# Reshaping a nanobody against a dihydrofolate reductase family protein

The binder covers a surface of helices, neighbouring loops and both chain ends on its target, a dihydrofolate reductase family protein from Candidatus Dojkabacteria.

Target: MHITLLMAQSANGLICDKNGKEDFLSKENWQIFVDKAKEIGCLIWGRTTYEAVSSWGSGYLKQLIGVRKIILSRSKKLFLPMGFEQAMSVSEAVYNLESAGIDKALVSGGSQTNSAFTQAGLVDELILLVNPVLIGEGKGIFSGLDFEIGLKLEKITTEKNEIIKMVYKVLN

Starting nanobody: DVQLQESGGGLVQAGGSLRLSCAASGSTLSTYQVGWWRQAPGKEREFVARISRSGTKYLADSVKGRFTISIDSAENTLALQMNRLKPEDTAVYYCFAKKDRLYWGQGTQVTVSS

Backbone model:
Amino acid sequence: MHITLLMAQSANGLICDKNGKEDFLSKENWQIFVDKAKEIGCLIWGRTTYEAVSSWGSGYLKQLIGVRKIILSRSKKLFLPMGFEQAMSVSEAVYNLESAGIDKALVSGGSQTNSAFTQAGLVDELILLVNPVLIGEGKGIFSGLDFEIGLKLEKITTEKNEIIKMVYKVLN
Amino acid sequence: DVQLQESGGGLVQAGGSLRLSCAASGSTLSTYQVGWWRQAPGKEREFVARISRSGTKYLADSVKGRFTISIDSAENTLALQMNRLKPEDTAVYYCFAKKDRLYWGQGTQVTVSS
């Protein structure tokens, strides 16, 4: 399985403010994300990220119709609509996808989900969307786990709205 | 394809040591990222330790300083040396290897008694 981690961030590396809001990110970030999710065909989110996107209105999730969607949560009482699946752990998610013949997946938050996949050496590619905004207090791409993993820069491009897209190979 | 078989599990007292081994066939382990996950009763499988393809070692916080991971290239085996074992280390330990796909062993039981 080839796993891509894609995150939009502030210039100083934050994915949301202290209240969990992503309002500082332009809509171009969402379009880049949707295009990548459709290209890959499979998306993995943590529960917090799923709940945040669900709160933005139904139009956002509708753009992901046709993408296989896995929500990471240990909750036995999580109710998911049609087109969503639950996995209780990183290892369960990967096992279930590989057993189904799926060879590519996109991971896109939140910080704990990103960390769990990355520390375990499951992330093969990192895509960072760096936005022209500074956030004084908020959450980083990773949280809760200690690791230092090398990267090799593969590509850097300028996107609309002064977004810098960085593509790295993760050196696992 | 690689096939993985764990051995070395067993019962050990708290504070003791145990060495797990994972024998590989069908491919050379050094061409893979390799490591160990574990699953305690009633819990999900969790990451324990891995070695990158370049030889860099990563350990989960809960086992740092107590566990050591290594490859024996001559024997094509992966080892997990577990020292200062605690009851919470009780689990089935699974060997894994990753290249394009993720391969698992069948697991070996480790039981740490107080």
């Amino acid at each position: 399985m080839h796993i891509t981690l894609l995150m939009a961030q502030s210039a100083n590396g934050l994915i949301c403010d202290k209240n969990g809001k992503e309002d500082f990110l332009s809509k171009e970030n969402w379009q880049i994300f949707v295009d990548k999710a459709k290209e890959i065909g499979c998306l993995i989110w943590g529960r917090t990220t799923y709940e945040a996107v669900s709160s933005w209105g139904s139009g956002y999730l509708k753009q992901l119709i046709g993408v296989r969607k896995i929500i990471l949560s240990r909750s036995k009482k999580l109710f998911l609509p049609m087109g969503f699946e639950q996995a209780m752990s990183v290892s369960e998610a990967v096992y279930n996808l590989e057993s189904a013949g799926i060879d590519k997946a996109l991971v896109s938050g939140g910080s704990q989900t990103n960390s769990a996949f990355t520390q375990a050496g499951l992330v093969d590619e990192l895509i960072l969307l760096v936005n022209p905004v500074l956030i004084g207090e908020g959450k980083g791409i990773f949280s809760g786990l200690d690791f230092e993993i090398g990267l090799k820069l593969e590509k850097i491009t300028t996107e609309k709205n002064e977004i810098i897209k960085m593509v790295y190979k993760v050196l696992n | 394809d690689v096939q993985l078989q764990e051995s070395g599990g067993g019962l050990v007292q708290a504070g003791g040591s145990l060495r797990l081994s994972c024998a590989a066939s069908g491919s050379t382990l050094s061409t893979y990222q390799v490591g160990w996950w574990r699953q305690a009763p009633g819990k999900e499988r969790e990451f324990v330790a891995r070695i990158s393809r370049s030889g860099t070692k990563y350990l989960a916080d809960s086992v740092k300083g107590r566990f050591t991971i290594s490859i024996d290239s001559a024997e094509n085996t992966l080892a997990l040396q577990m020292n200062r074992l605690k009851p919470e280390d009780t689990a089935v330990y699974y060997c894994f290897a990753k290249k394009d796909r993720l391969y698992w062993g069948q697991g070996t039981q480790v039981t740490v008694s107080s």

All structures and binding effects are computed, and only experiments could confirm them. Numbering runs sequentially along each chain, without an antibody scheme. Replacements are always in the binder, and each mutant is compared with the working design, the best so far.

## Asn58 and Arg98

Q: What happens to binding with asparagine in place of Tyr58 and arginine in place of Lys98?

A: Predicted binding improves. In CDR2, Asn58 trades packing against target Ile149 for a hydrogen bond to the target's Glu148 backbone. In CDR3, Arg98 keeps lysine's salt bridge to target Asp124 and contact with Leu122, and adds hydrogen bonds to the target backbone at Met1, Gly121 and Leu122. Arginine's broad tip plausibly suits these clustered acceptors, though either replacement could explain the gain. Both enter the working design.

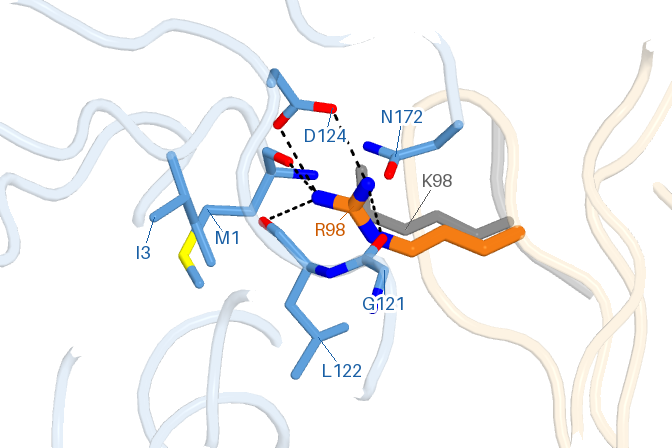
Arginine (orange) in place of Lys98 (gray), with target Met1, Gly121, Leu122 and Asp124 (blue). In every panel, a dashed line is a polar contact in that particular model; the text counts only contacts that most of the models share.

## Ile50 and Ser98

Q: Do isoleucine in place of Arg50 and serine in place of Arg98 cost any binding?

A: Yes, a large loss is predicted, with no reliable placement on the target. Arg50 in CDR2 normally hydrogen-bonds to the target's Gln119 backbone and lies against Ala120 and Gly121. Isoleucine cannot supply that bond, and serine is probably too short to reach Arg98's partners.

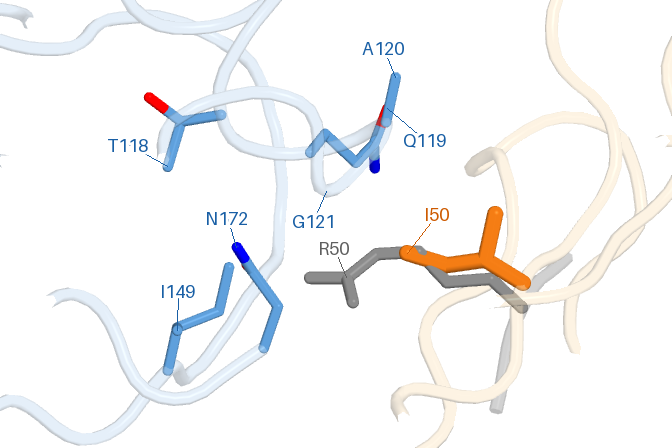
Isoleucine in place of Arg50, near target Gln119 to Gly121.

## Lys98 and Phe102

Q: Are lysine in place of Arg98 and phenylalanine in place of Leu102 likely to make the binder stickier?

A: No, predicted binding is about unchanged. Lys98 retains only the bridge to target Asp124. In CDR3, position 102 exchanges a backbone hydrogen bond to target Glu98 for packing against target Leu122. This and new contacts elsewhere may offset the losses. The working design stays.

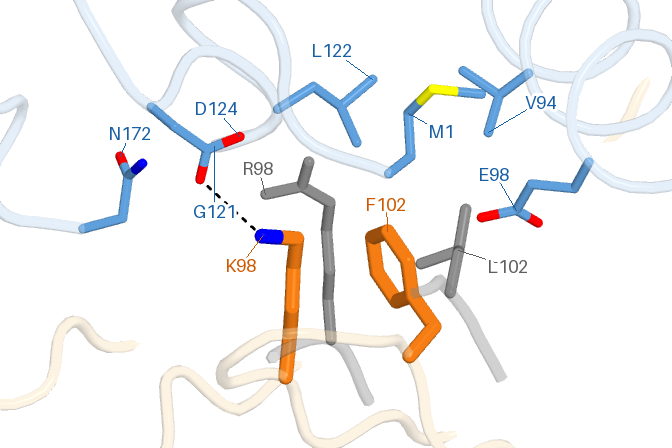
Lys98 and Phe102 replacements, near target Leu122 and Asp124.

## Arg58 and Leu96

Q: Might arginine in place of Asn58 and leucine in place of Phe96 weaken binding?

A: Yes, poorer binding is expected. Arg58 preserves the bond to target Glu148, and neither residue at CDR3 position 96 steadily touches the target. Binder Ser52 and Arg53 lose hold of target Asn172, which may explain the decline.

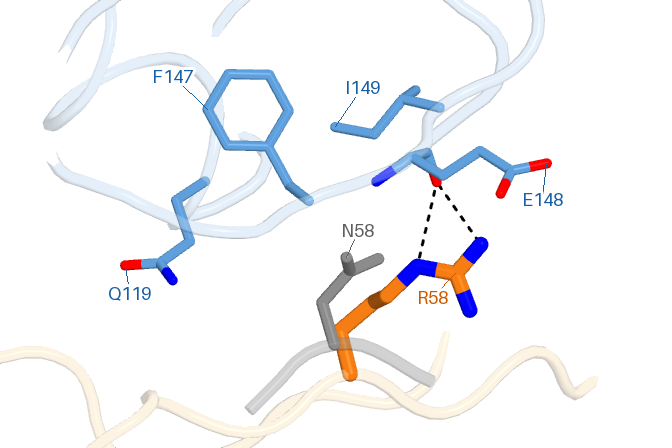
Arginine in place of Asn58, near target Glu148.

## Gly50 and Met101

Q: Are glycine in place of Arg50 and methionine in place of Arg101 a help, a hindrance or neither?

A: A major predicted hindrance, leaving no convincing complex. Arg101 in CDR3 only grazes target Met1 and Glu98, so stripping Arg50's side chain from target Gln119 to Gly121 seems important, though both replacements may contribute.

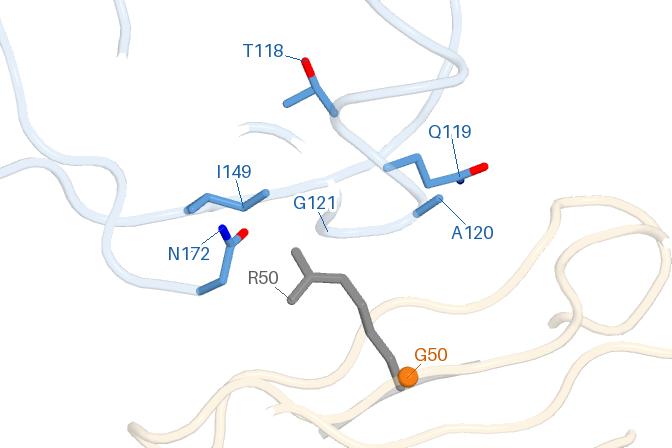
Glycine in place of Arg50, near target Gln119 to Gly121.

## Leu50 and Leu96

Q: What happens with leucine in place of both Arg50 and Phe96?

A: Predicted binding stays about level. Leu50 loses the bond to target Gln119 but still rests against Ala120, while Leu96 makes no lasting contact. Binder Glu44 and Asp61 gain hydrogen bonds to target Ser89 and Gln119, respectively, perhaps compensating. A charge at 50 thus appears dispensable, but neither replacement is kept.

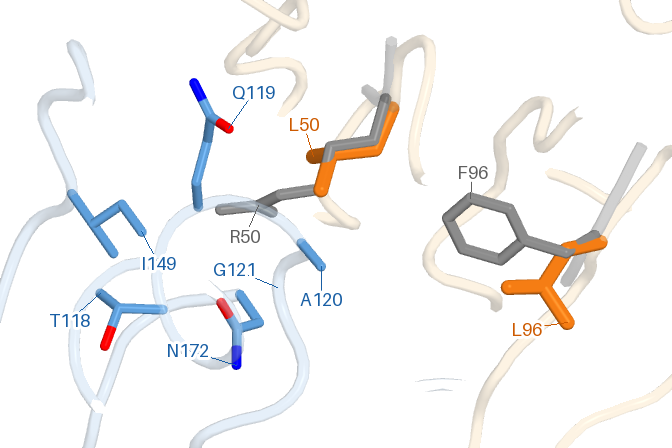
Leu50 and Leu96 replacements, with target Gln119 and Ala120.

## Asn52 and Pro98

Q: Is there a cost to asparagine in place of Ser52 and proline in place of Arg98?

A: Yes, modelled binding falls sharply, and no dependable arrangement emerges. Ser52 in CDR2 normally nestles against target Asn172. Proline cannot reproduce Arg98's hydrogen bonds or its bridge to target Asp124, and may also distort CDR3.

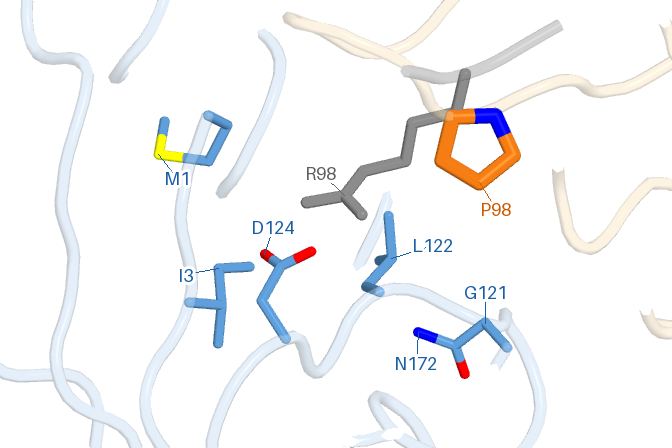
Proline in place of Arg98, near target Leu122 and Asp124.

## Gly50 and Leu96

Q: Do glycine in place of Arg50 and leucine in place of Phe96 make a stickier binder?

A: No, it is predicted to be less sticky. Neither position holds a steady contact. This mutant differs from the Leu50/Leu96 mutant only at 50, suggesting that a side chain covering target Ala120 matters.

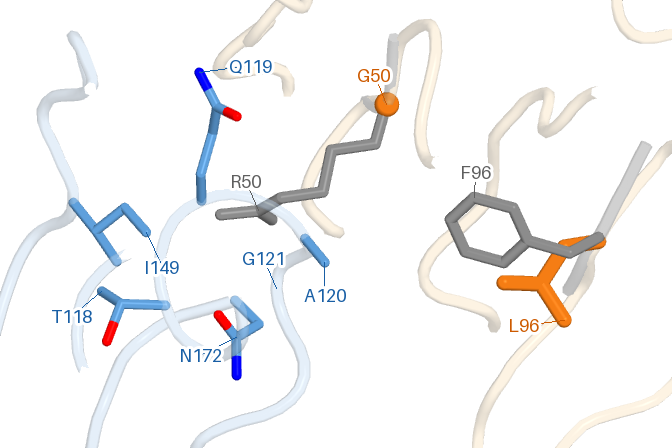
Gly50 and Leu96 replacements, with target Ala120 and Gly121.

## Arg52 and Phe59

Q: Might a mutant with arginine in place of Ser52 and phenylalanine in place of Leu59 bind more poorly?

A: Yes, far poorer binding is expected, with its position on the target uncertain. Arginine may crowd target Asn172, where serine fits. Leu59 in CDR2 only brushes target Gln119 and Asp146, polar neighbours that probably offer phenylalanine little.

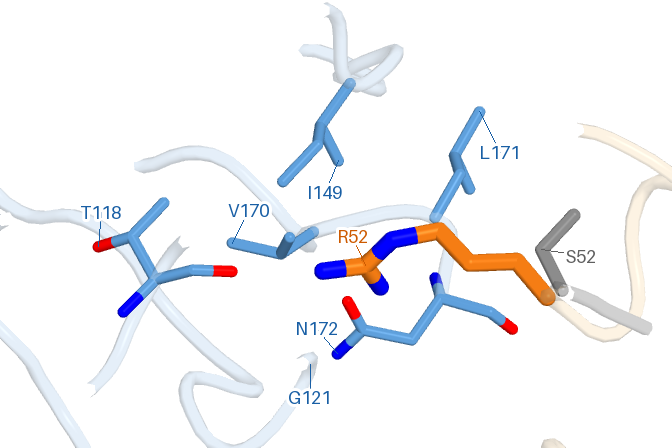
Arginine in place of Ser52, overlaid on the working design's pose near target Asn172.

## Tyr50 and Gln102

Q: What is the verdict on tyrosine in place of Arg50 and glutamine in place of Leu102?

A: A large computed hindrance. Tyr50 still covers target Ala120 and Gly121, but hydrogen-bonds to Asn172 instead of Gln119. Gln102 loses the backbone bond to target Glu98. Since binder Asp61 gains contacts, these changes do not readily explain so steep a drop.

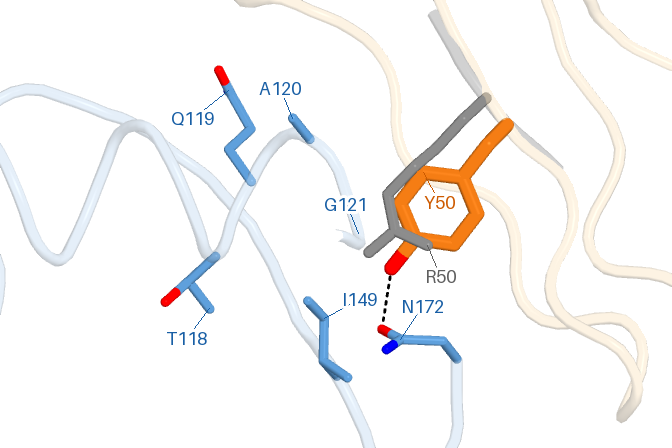
Tyrosine in place of Arg50, near target Ala120 and Asn172.

## Tyr52 and Ala100

Q: How does binding respond to tyrosine in place of Ser52 and alanine in place of Asp100?

A: It is predicted to deteriorate greatly, without a trustworthy bound structure. Asp100 in CDR3 bonds to target Met1 backbone to backbone, which alanine could in principle preserve. Tyrosine's bulk beside target Asn172 is therefore a plausible, unproven cause.

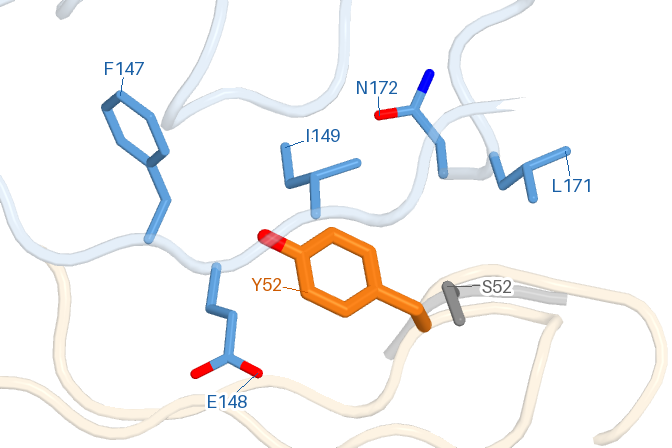
Tyrosine in place of Ser52, near target Asn172.

## Tyr50 and Glu102

Q: Do tyrosine in place of Arg50 and glutamate in place of Leu102 cost anything?

A: Yes, much predicted binding is lost, and no clear complex results. Arg50's bond to target Gln119 is removed, and glutamate may be repelled by target Glu98, the partner of Leu102's backbone.

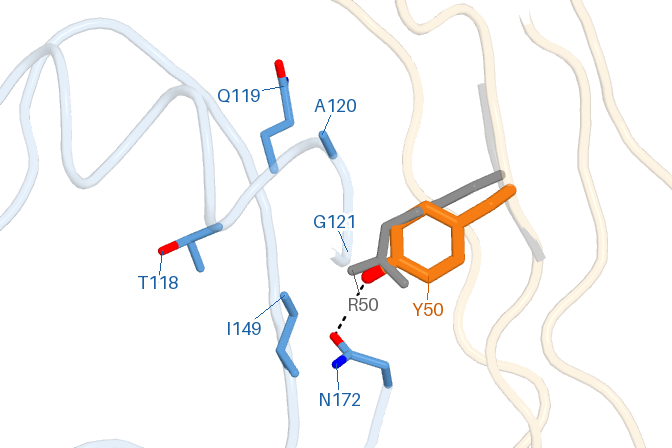
Tyrosine in place of Arg50, near target Gln119 to Gly121.

## Ile52 and Ile102

Q: Is isoleucine in place of both Ser52 and Leu102 likely to add stickiness?

A: No, the modelled binder is much less sticky. Ile52 still touches target Asn172, while Ile102 loses the bond to target Glu98 and only skims Leu122. With binder Arg50 gaining hydrogen bonds, the contacts leave the large loss unexplained.

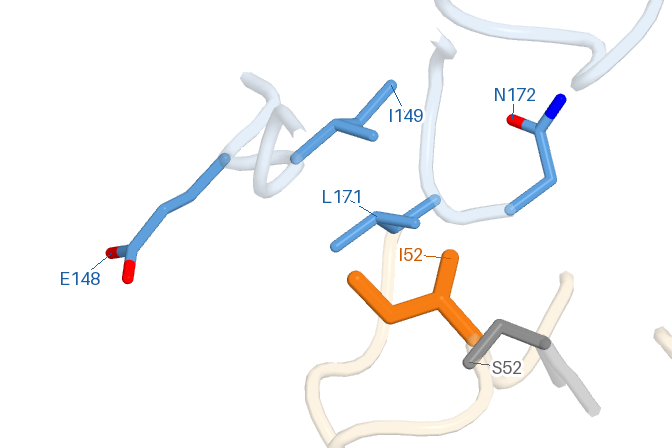
Isoleucine in place of Ser52, near target Asn172.

## Ala52 and Asn53

Q: Might alanine in place of Ser52 and asparagine in place of Arg53 weaken binding?

A: Yes, weaker binding is expected. Both CDR2 positions keep their contacts with target Asn172, by packing at 52 and a backbone hydrogen bond at 53, so the cause is unclear.

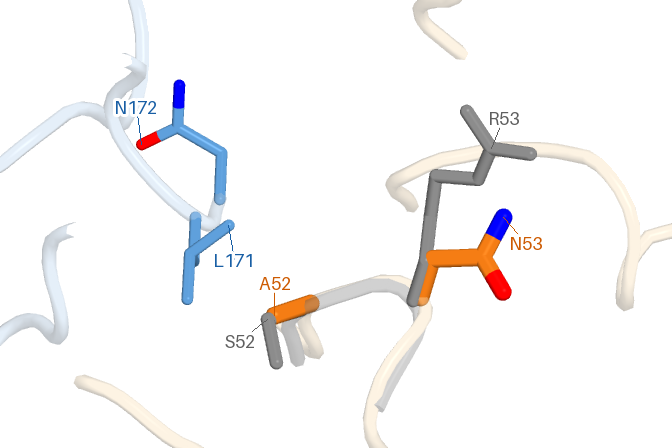
Ala52 and Asn53 replacements, near target Leu171 and Asn172.

## Lys58 and Asp102

Q: Do lysine in place of Asn58 and aspartate in place of Leu102 help, hinder or do neither?

A: They strongly hinder predicted binding, leaving no credible placement. Lysine may disturb the bond to target Glu148, and aspartate would bring like charge near target Glu98.

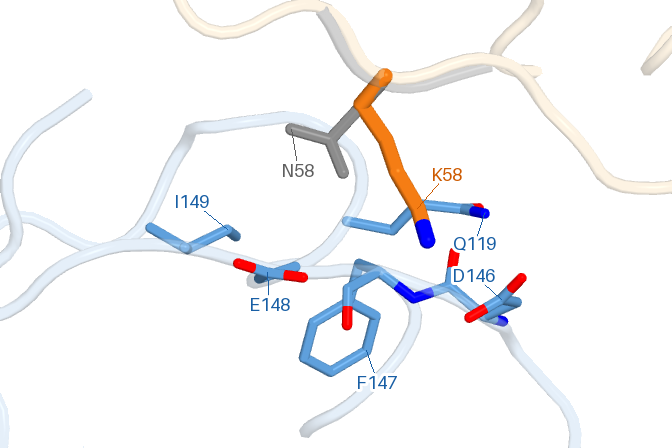
Lysine in place of Asn58, overlaid on the working design's pose near target Glu148.

## Lys50 and Lys101

Q: What happens with lysine in place of both Arg50 and Arg101?

A: Computed binding deteriorates. Lys50 covers target Ala120 and Gly121 but misses the Gln119 bond. Lys101, like arginine, hardly meets the target, and binder Leu102 loses its bond to target Glu98. Conserving charge seems insufficient.

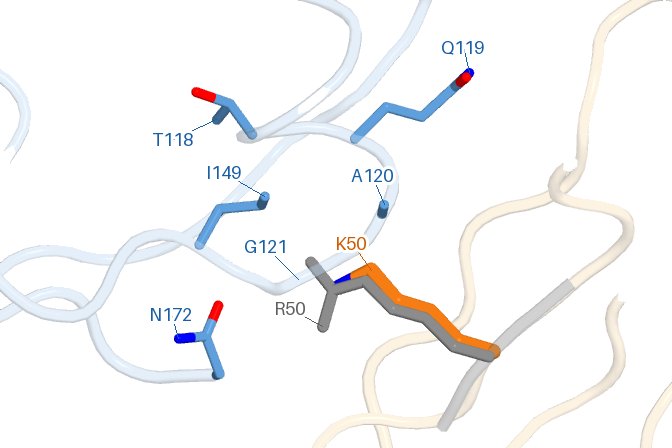
Lysine in place of Arg50, near target Gln119 to Gly121.

## Leu58 and Tyr98

Q: Do leucine in place of Asn58 and tyrosine in place of Arg98 carry a cost?

A: Yes, a heavy one is predicted, with no settled binding geometry. Leucine's side chain cannot hydrogen-bond to target Glu148, nor can tyrosine form a salt bridge with target Asp124. Either loss could matter.

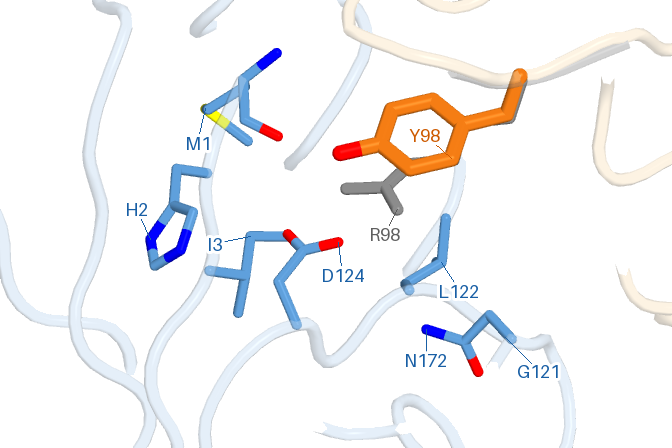
Tyrosine in place of Arg98, overlaid on the working design's pose near target Asp124.

## Ser59 and Ile102

Q: Are serine in place of Leu59 and isoleucine in place of Leu102 likely to make the binder stickier?

A: Yes, it is predicted to be stickier. Position 59 goes from glancing contact to a backbone hydrogen bond with target Gln119. Ile102 gives up the bond to target Glu98, lightly touching it, Val94 and Leu122. Binder Asp61 gains a hydrogen bond to target Gln119 and packing against Leu145, and binder Glu44 bonds to target Ser89. The smaller serine may let its stretch of chain settle closer, though neither replacement is tested alone. Both are kept.

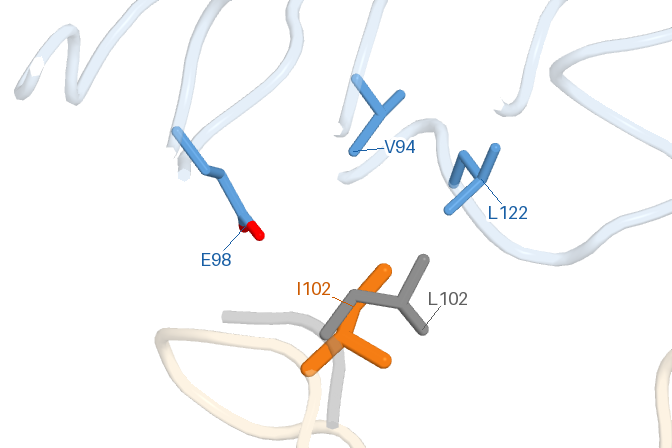
Isoleucine in place of Leu102, near target Val94, Glu98 and Leu122.

## What this target wants

The best design carries Asn58, Ser59, Arg98 and Ile102, and is predicted to bind far better than the starting nanobody.

Final sequence: DVQLQESGGGLVQAGGSLRLSCAASGSTLSTYQVGWWRQAPGKEREFVARISRSGTKNSADSVKGRFTISIDSAENTLALQMNRLKPEDTAVYYCFARKDRIYWGQGTQVTVSS

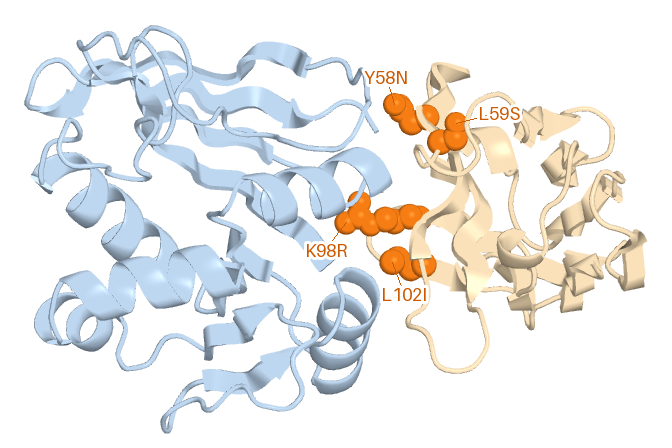
The final complex, target pale blue and binder pale orange, with replaced side chains as orange spheres.

The predictions favor hydrogen bonds to the target's exposed backbone, from binder Gln33, Arg50, Asn58 and Arg98, with Arg98 also bridging to target Asp124. They favor small serines at 52, beside target Asn172, and at 59, paired with isoleucine at 102. In the framework, aromatic Trp37 and Phe47 cover the area around target Ala120, while Lys64 pairs with target Asp146.

Leucine at 50 and lysine at 98 appear tolerable in the pairings tried. The predictions disfavor the other replacements tried at those positions, every replacement tried for Ser52 or Asn58, and polar or acidic side chains at 102. Because replacements come in pairs, these preferences remain inferences.